Improving a Minibinder Against a DUF2493 Protein

The target was a DUF2493 domain-containing protein from the bacterial order Eubacteriales, and the sequence used may represent a single domain. The binding site spanned a strand near its C-terminus, a neighboring helix and a short stretch near its N-terminus.

Target sequence: MKAAIIGSRGIRAVDFSRYLPNGICQIITGGAKGVDTLVEQYARKMGIPVQLFLPDYARYGHRAPLVRDRQMVDACDVVIAFWDGISRGTAYTVNYAKQIGKPIYLFHTANLR

Starting binder, 72 residues: QLRFPVEAELARFRFPDLRVEIQPFKDGRRVVVVLYYRTADVADDRRWNKFLLELLDRLGDNVAIRFVNEDQ

Predicted complex (target, then binder):
Amino acid sequence: MKAAIIGSRGIRAVDFSRYLPNGICQIITGGAKGVDTLVEQYARKMGIPVQLFLPDYARYGHRAPLVRDRQMVDACDVVIAFWDGISRGTAYTVNYAKQIGKPIYLFHTANLR
Amino acid sequence: QLRFPVEAELARFRFPDLRVEIQPFKDGRRVVVVLYYRTADVADDRRWNKFLLELLDRLGDNVAIRFVNEDQ
């Protein structure tokens, strides 16, 4: 499965072995600070291929991060979301995945270890 | 203790046509609550997000939430 990882930029540490479902063969991430950077480091450690989706500000302006997140959801088999209950961008992306029927695993950032 | 009182907690949230399954998650200590939904029944994103946040808050670290679309 290809897993798209989304979440708040304020996340400083995650033990991804506790949260990622089994059978992930590729990680898709947005290259942002926070969970995106952490999961890239984890993927490198574990030998899991990473596909980066970077925002295209020239084309989409301030909407570029949301467009990038939709592109990640389109490309993945499963969404893994770390949500603080506040981030509207994370909520938007989770709801997009819900609308198109992508499987989602949702974790609250207050419970991360 | 595999089963939280998830059904009792879900009964507090009036979200129509929501089928629920409880499965073990990875480490056998946590569970995943699988929410089977149809897109038409969950079209109100604000209500859905409020439901998810309240559920996550009540169930804590012992629960992952998984959503599976039944339309597909």
């Amino acid at each position: 499965m290809k897993a798209a990882i989304i979440g708040s930029r304020g996340i400083r540490a995650v033990d991804f072995s506790r949260y990622l479902p089994n059978g992930i063969c590729q990680i898709i991430t947005g290259g942002a600070k926070g969970v995106d950077t952490l999961v890239e480091q984890y993927a490198r450690k574990m030998g899991i291929p990473v596909q980066l989706f970077l925002p295209d500000y020239a084309r989409y302006g301030h909407r570029a991060p949301l467009v990038r997140d939709r592109q990640m959801v389109d490309a993945c088999d499963v969404v893994i979301a770390f949500w603080d209950g506040i981030s509207r961008g994370t909520a938007y992306t989770v709801n997009y995945a819900k609308q198109i029927g992508k499987p989602i695993y949702l974790f609250h950032t207050a419970n991360l270890r | 203790q595999l089963r939280f009182p998830v059904e009792a907690e879900l009964a507090r949230f009036r979200f129509p046509d929501l089928r629920v399954e409880i499965q073990p998650f990875k480490d056998g200590r946590r569970v995943v609550v699988v929410l089977y939904y149809r897109t038409a029944d969950v079209a109100d994103d604000r209500r859905w997000n409020k439901f998810l946040l309240e559920l996550l808050d009540r169930l804590g670290d012992n629960v992952a939430i998984r959503f599976v679309n039944e339309d597909q």

All structures and changes in binding described here came from a computer model that judged predicted interfaces, and none was measured.

At the start, the binder's third strand paired with the target strand through backbone hydrogen bonds to Ile104 and Leu106. The binder's second helix lay across target Trp83, Asn95, Lys98 and Leu106, while a binder loop reached target residues Ser17 to Leu20. Each design was made from the best one so far, called the current lead, and compared with it.

The first change was L56F, in the binder's second helix, where leucine packed against target Leu106 and His108. The calculation favored it, and it became the current lead. Phenylalanine kept both contacts and added target Phe107, suggesting that a broad ring covered this largely nonpolar surface more fully.

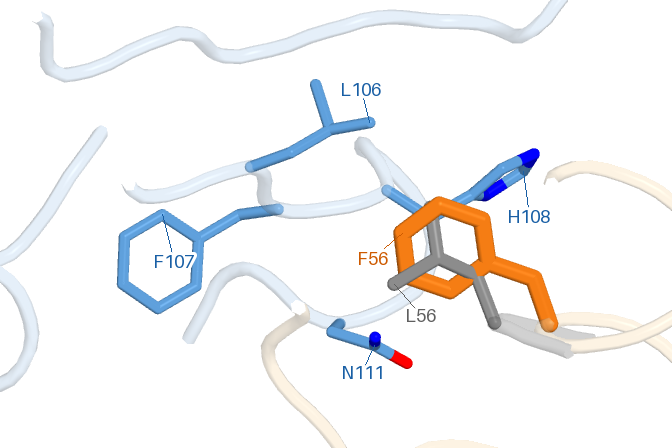
L56F beside target Leu106, Phe107 and His108, with the old side chain in gray, the new one in orange and target residues in blue. Throughout, dashed lines are the polar contacts of just the one model drawn; the text follows the consensus of the predictions, so the two can differ.

K26P replaced a loop lysine that hydrogen-bonded to the backbone of target Ser17 and Leu20 and rested against Arg18. This was predicted to be harmful. Proline made no lasting contact with the target. It cannot donate hydrogen bonds and it restricts the backbone, either of which could explain the loss.

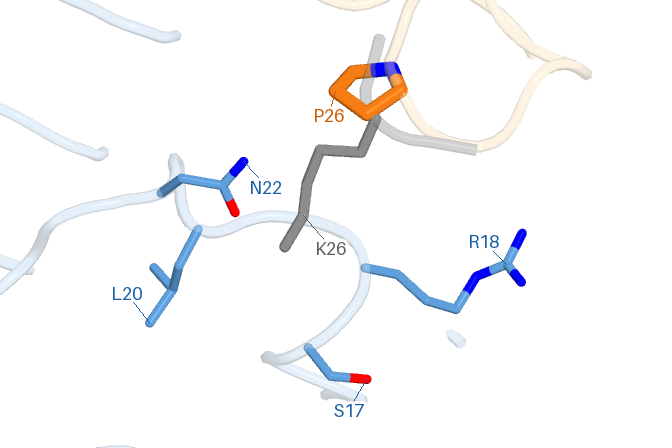
K26P near target Ser17, Arg18, Leu20 and Asn22.

Binder Thr39, in another loop, only grazed target Lys98 and Gln99 before the change T39H. The design scored below the current lead. Histidine packed against Gln99 and hydrogen-bonded to its backbone, so the contacts did not explain the decline.

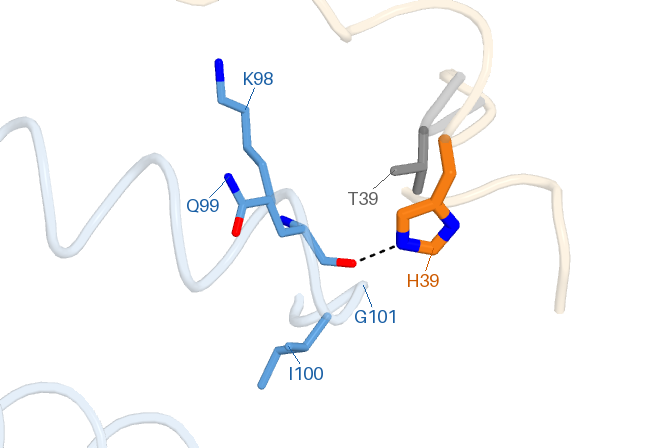
T39H beside target Lys98, Gln99, Ile100 and Gly101.

On the binder's third strand, R66L exchanged an arginine that lay against target Tyr105. It was superior by the score and was carried forward. Leucine touched the same tyrosine. A compact nonpolar side chain may have suited the ring better than a long charged one, which is costly to immobilize and to shield from water.

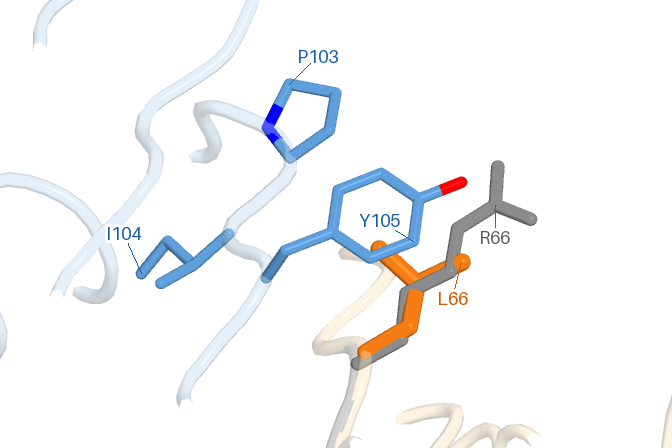
R66L next to target Pro103, Ile104 and Tyr105.

The next design combined K26E, D45N and N69S. Binder Lys26 had bonded to the backbone of target Ser17 and Leu20, Asp45 in the second helix had touched Asn95 and formed a salt bridge with Lys98, and Asn69 in the third strand had met Gly101. The calculation disfavored the combination. Glu26 shifted to target Pro21 and Asn22, Asn45 replaced the salt bridge with a hydrogen bond, and Ser69 stayed against Gly101. Losing the lysine's bonds or the charge pair could each have mattered.

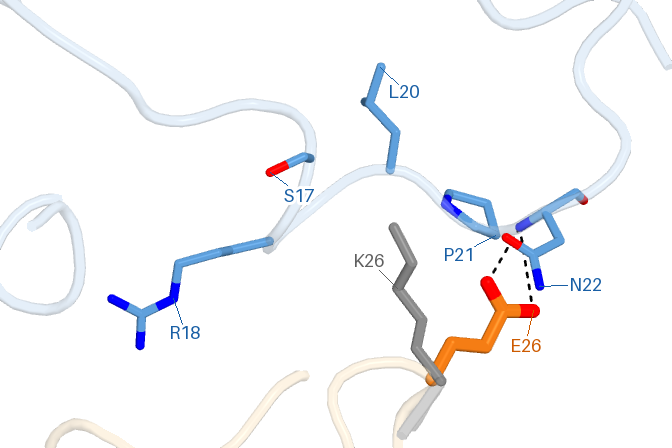
K26E among target Ser17, Arg18, Leu20, Pro21 and Asn22.

N62E, A64P and I65L altered the binder's third strand and the loop leading into it. Asn62 had no persistent partner, Ala64 touched target Phe107, and Ile65 paired with the backbone of Leu106. Together they were predicted to be helpful, and all three entered the current lead. Glu62 formed a salt bridge with target Arg18, while Pro64 and Leu65 preserved the earlier contacts. Binder Asp61 also gained a hydrogen bond to target His108. The charge pair or a proline-stiffened loop may have helped, but no change was tested alone.

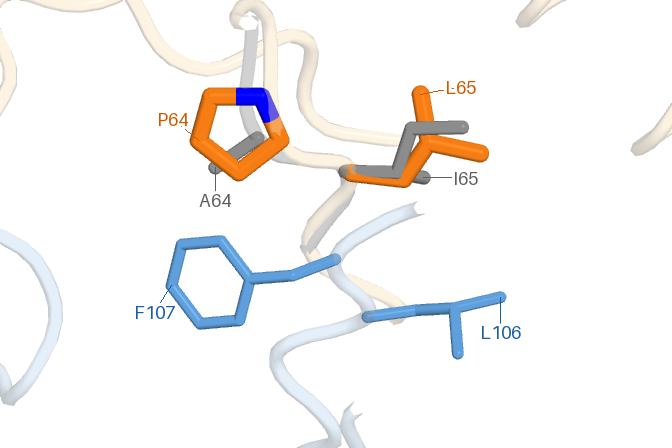
I65L and A64P alongside target Leu106 and Phe107.

R30S and N49Y came next. Arg30, in the binder's second strand, packed on target Arg18 and bonded to its backbone despite their like charges, and Asn49, in the second helix, hydrogen-bonded to target Asn95. The pair was inferior by the score. Ser30 no longer held the target, and Tyr49 gave up Asn95 to pack on Ala91 and bond to its backbone. Either lost interaction might have been responsible.

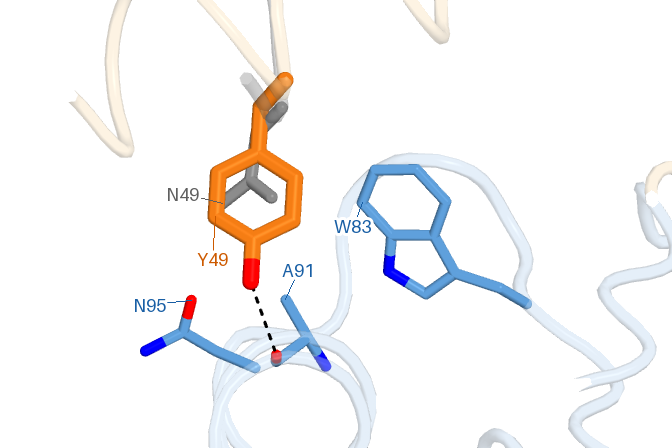
N49Y near target Trp83, Ala91 and Asn95.

In the second helix, L52R replaced a leucine that by then only brushed target Leu106. It scored far below the current lead, even though arginine packed on Leu106 and hydrogen-bonded to target Asn95. The likely cost was placing a positive charge among nonpolar residues and near target Lys98, which one hydrogen bond would not repay.

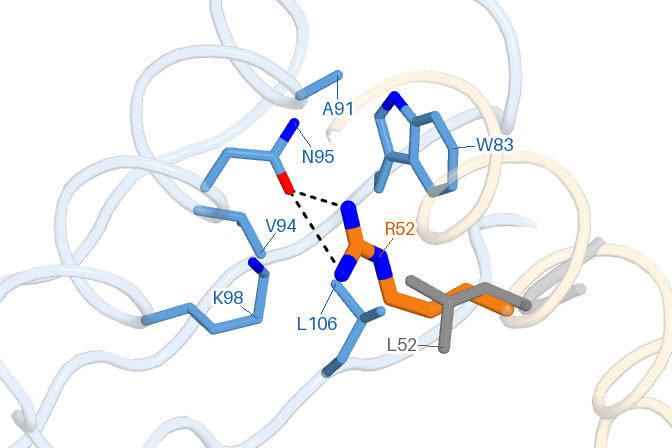
L52R amid target Trp83, Ala91, Val94, Asn95, Lys98 and Leu106.

One helical turn away, W48F changed a tryptophan resting against target Lys98. This was predicted to be harmless but offered no gain, so tryptophan stayed. Phenylalanine made the same contact, suggesting that either ring could cover the lysine's hydrocarbon stem.

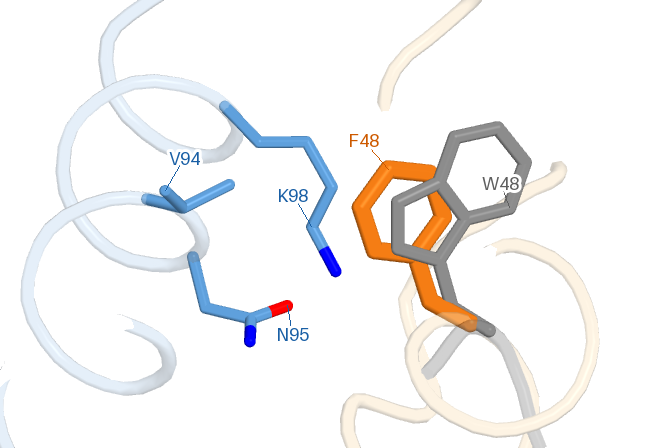
W48F beside target Val94, Asn95 and Lys98.

N49W returned to the binder asparagine that bonded to target Asn95. The design scored level with the current lead and was not adopted. Tryptophan kept a hydrogen bond to Asn95 and packed widely, reaching target Trp83, Ala91, Val94 and Leu106. Binder Leu53 meanwhile lost its contact with target Gly85. There appeared to be room for a large ring, but filling it earned nothing.

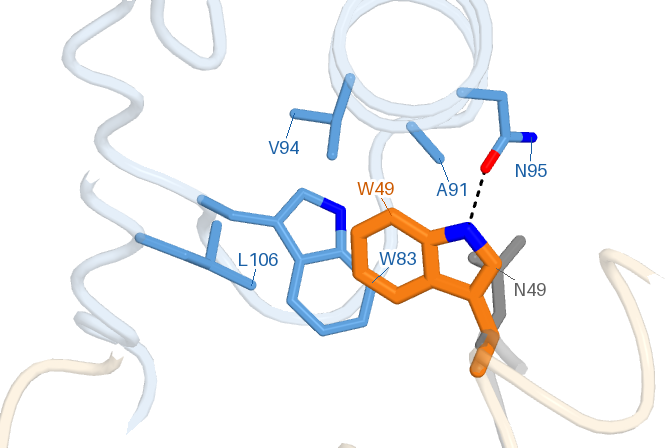
N49W with target Trp83, Ala91, Val94, Asn95 and Leu106.

R30L removed the binder arginine that packed on target Arg18 and bonded to its backbone. The calculation was indifferent, and arginine was retained. Leucine lay against target Arg18 and Tyr19. Nonpolar packing and relief from charge repulsion may have offset the missing hydrogen bond.

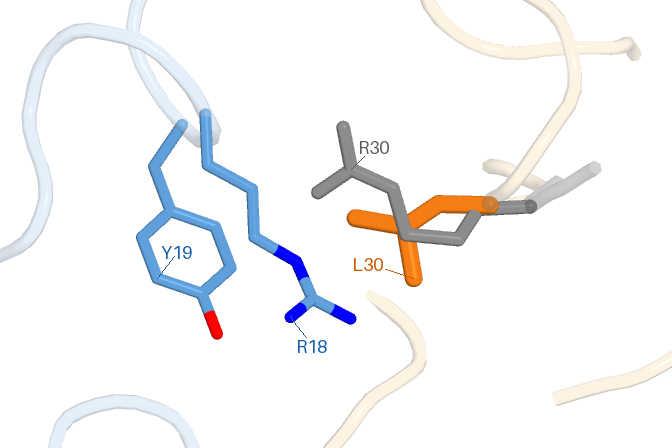
R30L against target Arg18 and Tyr19.

In the third strand, binder Phe67 paired with the backbone of target Ile104 and packed on Ile104 and Leu106. The change F67L was equivalent by the score, leaving the current lead in place. Leucine lost Leu106 but kept both interactions with Ile104, which may have been the more important ones.

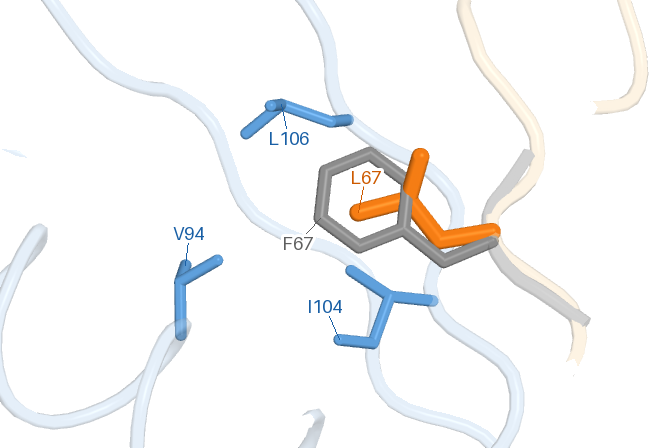
F67L near target Val94, Ile104 and Leu106.

Another design joined K26L, V32M and D61M. Binder Lys26 had bonded to the backbone of target Ser17 and Leu20, Val32 in the second strand had skimmed Tyr105, and the loop residue Asp61 had bonded to His108 while touching Ala110 and Asn111. The set was predicted to be very harmful. Met32 packed on Tyr105 and Met61 on His108, but Leu26 hardly reached the target, and binder Glu62 lost its salt bridge to Arg18. Losing the lysine's bonds again was a plausible cause, although the changes were not separated here.

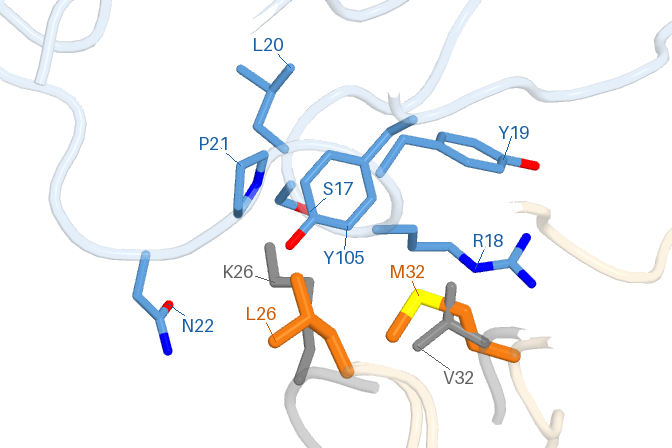
K26L and V32M with target residues Ser17 through Asn22 and Tyr105.

F67Y added a hydroxyl to the binder ring lying on target Ile104 and Leu106. It scored about the same as the current lead and was set aside. Tyrosine preserved the strand pairing and extended its packing to target Val94 and Lys98. As with leucine, the intact pairing and cover over Ile104 may explain the tolerance.

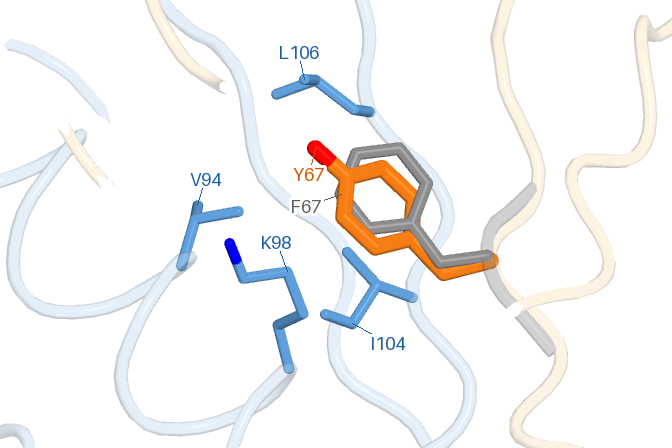
F67Y among target Val94, Lys98, Ile104 and Leu106.

F25T changed a binder loop residue that packed against target Tyr19, Tyr105 and Phe107. It was disfavored by the calculation. Threonine kept none of those contacts, probably because it was too short and polar to bridge the aromatic cluster.

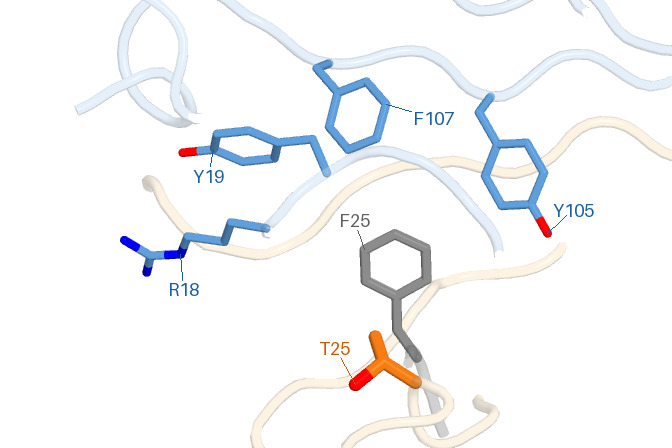
F25T facing target Arg18, Tyr19, Tyr105 and Phe107.

F4A was then paired with D61M. Phe4, in the binder's first helix, had no regular contact with the target, while Asp61 bonded to His108 and touched Ala110 and Asn111. This design scored above the current lead and replaced it. Ala4 remained off the interface, Met61 packed on target His108 and Ala110, and binder Leu65 gained packing on Leu106. Methionine may have suited this edge better than a charged group, though an indirect effect of F4A could not be excluded. The gain came despite loss of the Glu62 salt bridge, and it suggested that D61M had not driven the earlier large drop.

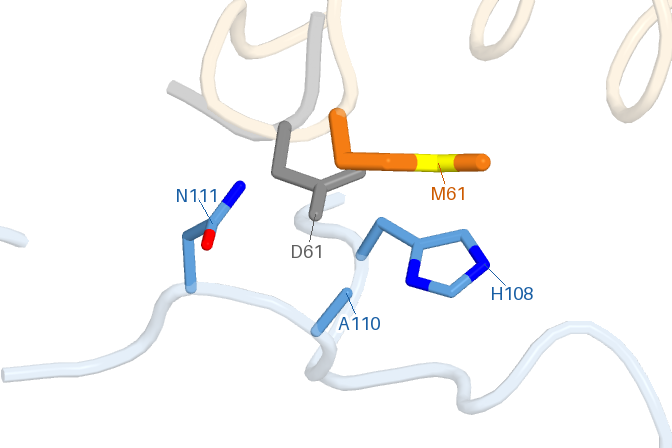
D61M beside target His108, Ala110 and Asn111.

Q1S, L53K and M61G were made together. The binder's terminal Gln1 had no stable partner, Leu53 in the second helix packed on target Trp83 and Gly85, and Met61 covered His108 and Ala110. The result was inferior by the score. Ser1 made no contact, Lys53 kept the packing and bonded to the backbone of Gly85, and Gly61 scarcely met the target. Removing the methionine side chain or bringing a charge against Trp83 may have outweighed the return of the Glu62 salt bridge.

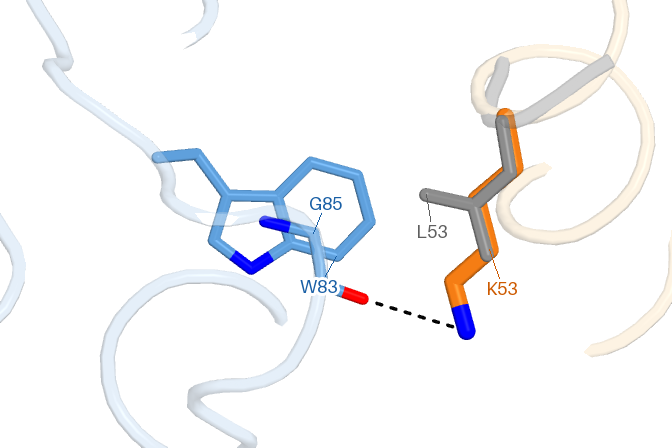
L53K against target Trp83 and Gly85.

The best design overall carried F4A, L56F, D61M, N62E, A64P, I65L and R66L. It scored far above the starting binder, and its interface was predicted with confidence.

Final binder sequence: QLRAPVEAELARFRFPDLRVEIQPFKDGRRVVVVLYYRTADVADDRRWNKFLLELFDRLGMEVPLLFVNEDQ

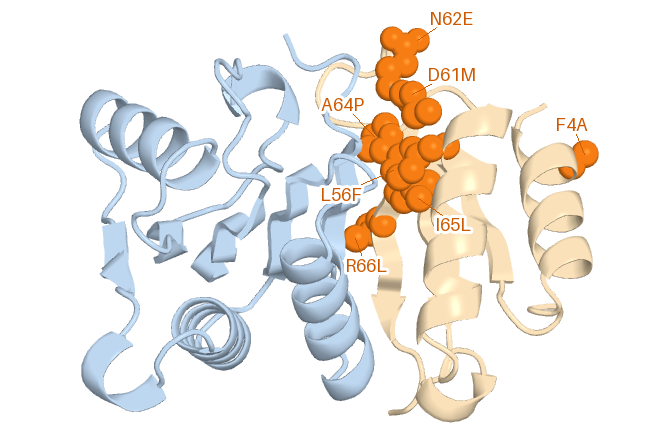
The final complex, with the target in pale blue, the binder in pale orange and side chains that differ from the start as orange spheres.

For this target, the predictions favored a binder whose residues 65 and 67 paired with the backbone of target Leu106 and Ile104, surrounded by nonpolar packing. That meant phenylalanine at binder position 25 against the target's aromatic cluster, phenylalanine at 56 over Leu106 and His108, and leucine at 66 on Tyr105. Pro64, Leu65 and Met61 belonged to favored combinations, so their individual value was less certain. On the polar side, the best design kept Lys26 bonded to the backbone of target Ser17 and Leu20, and Asp45 paired with target Lys98.

The calculation allowed tryptophan or phenylalanine at binder position 48, asparagine or tryptophan at 49, arginine or leucine at 30, and phenylalanine, tyrosine or leucine at 67. It argued against arginine at 52 most clearly among single changes, and also against threonine at 25 and histidine at 39. Every design that replaced Lys26 scored lower. Extra contacts alone were a poor guide to predicted binding, especially when they brought a charge onto the target's nonpolar surface.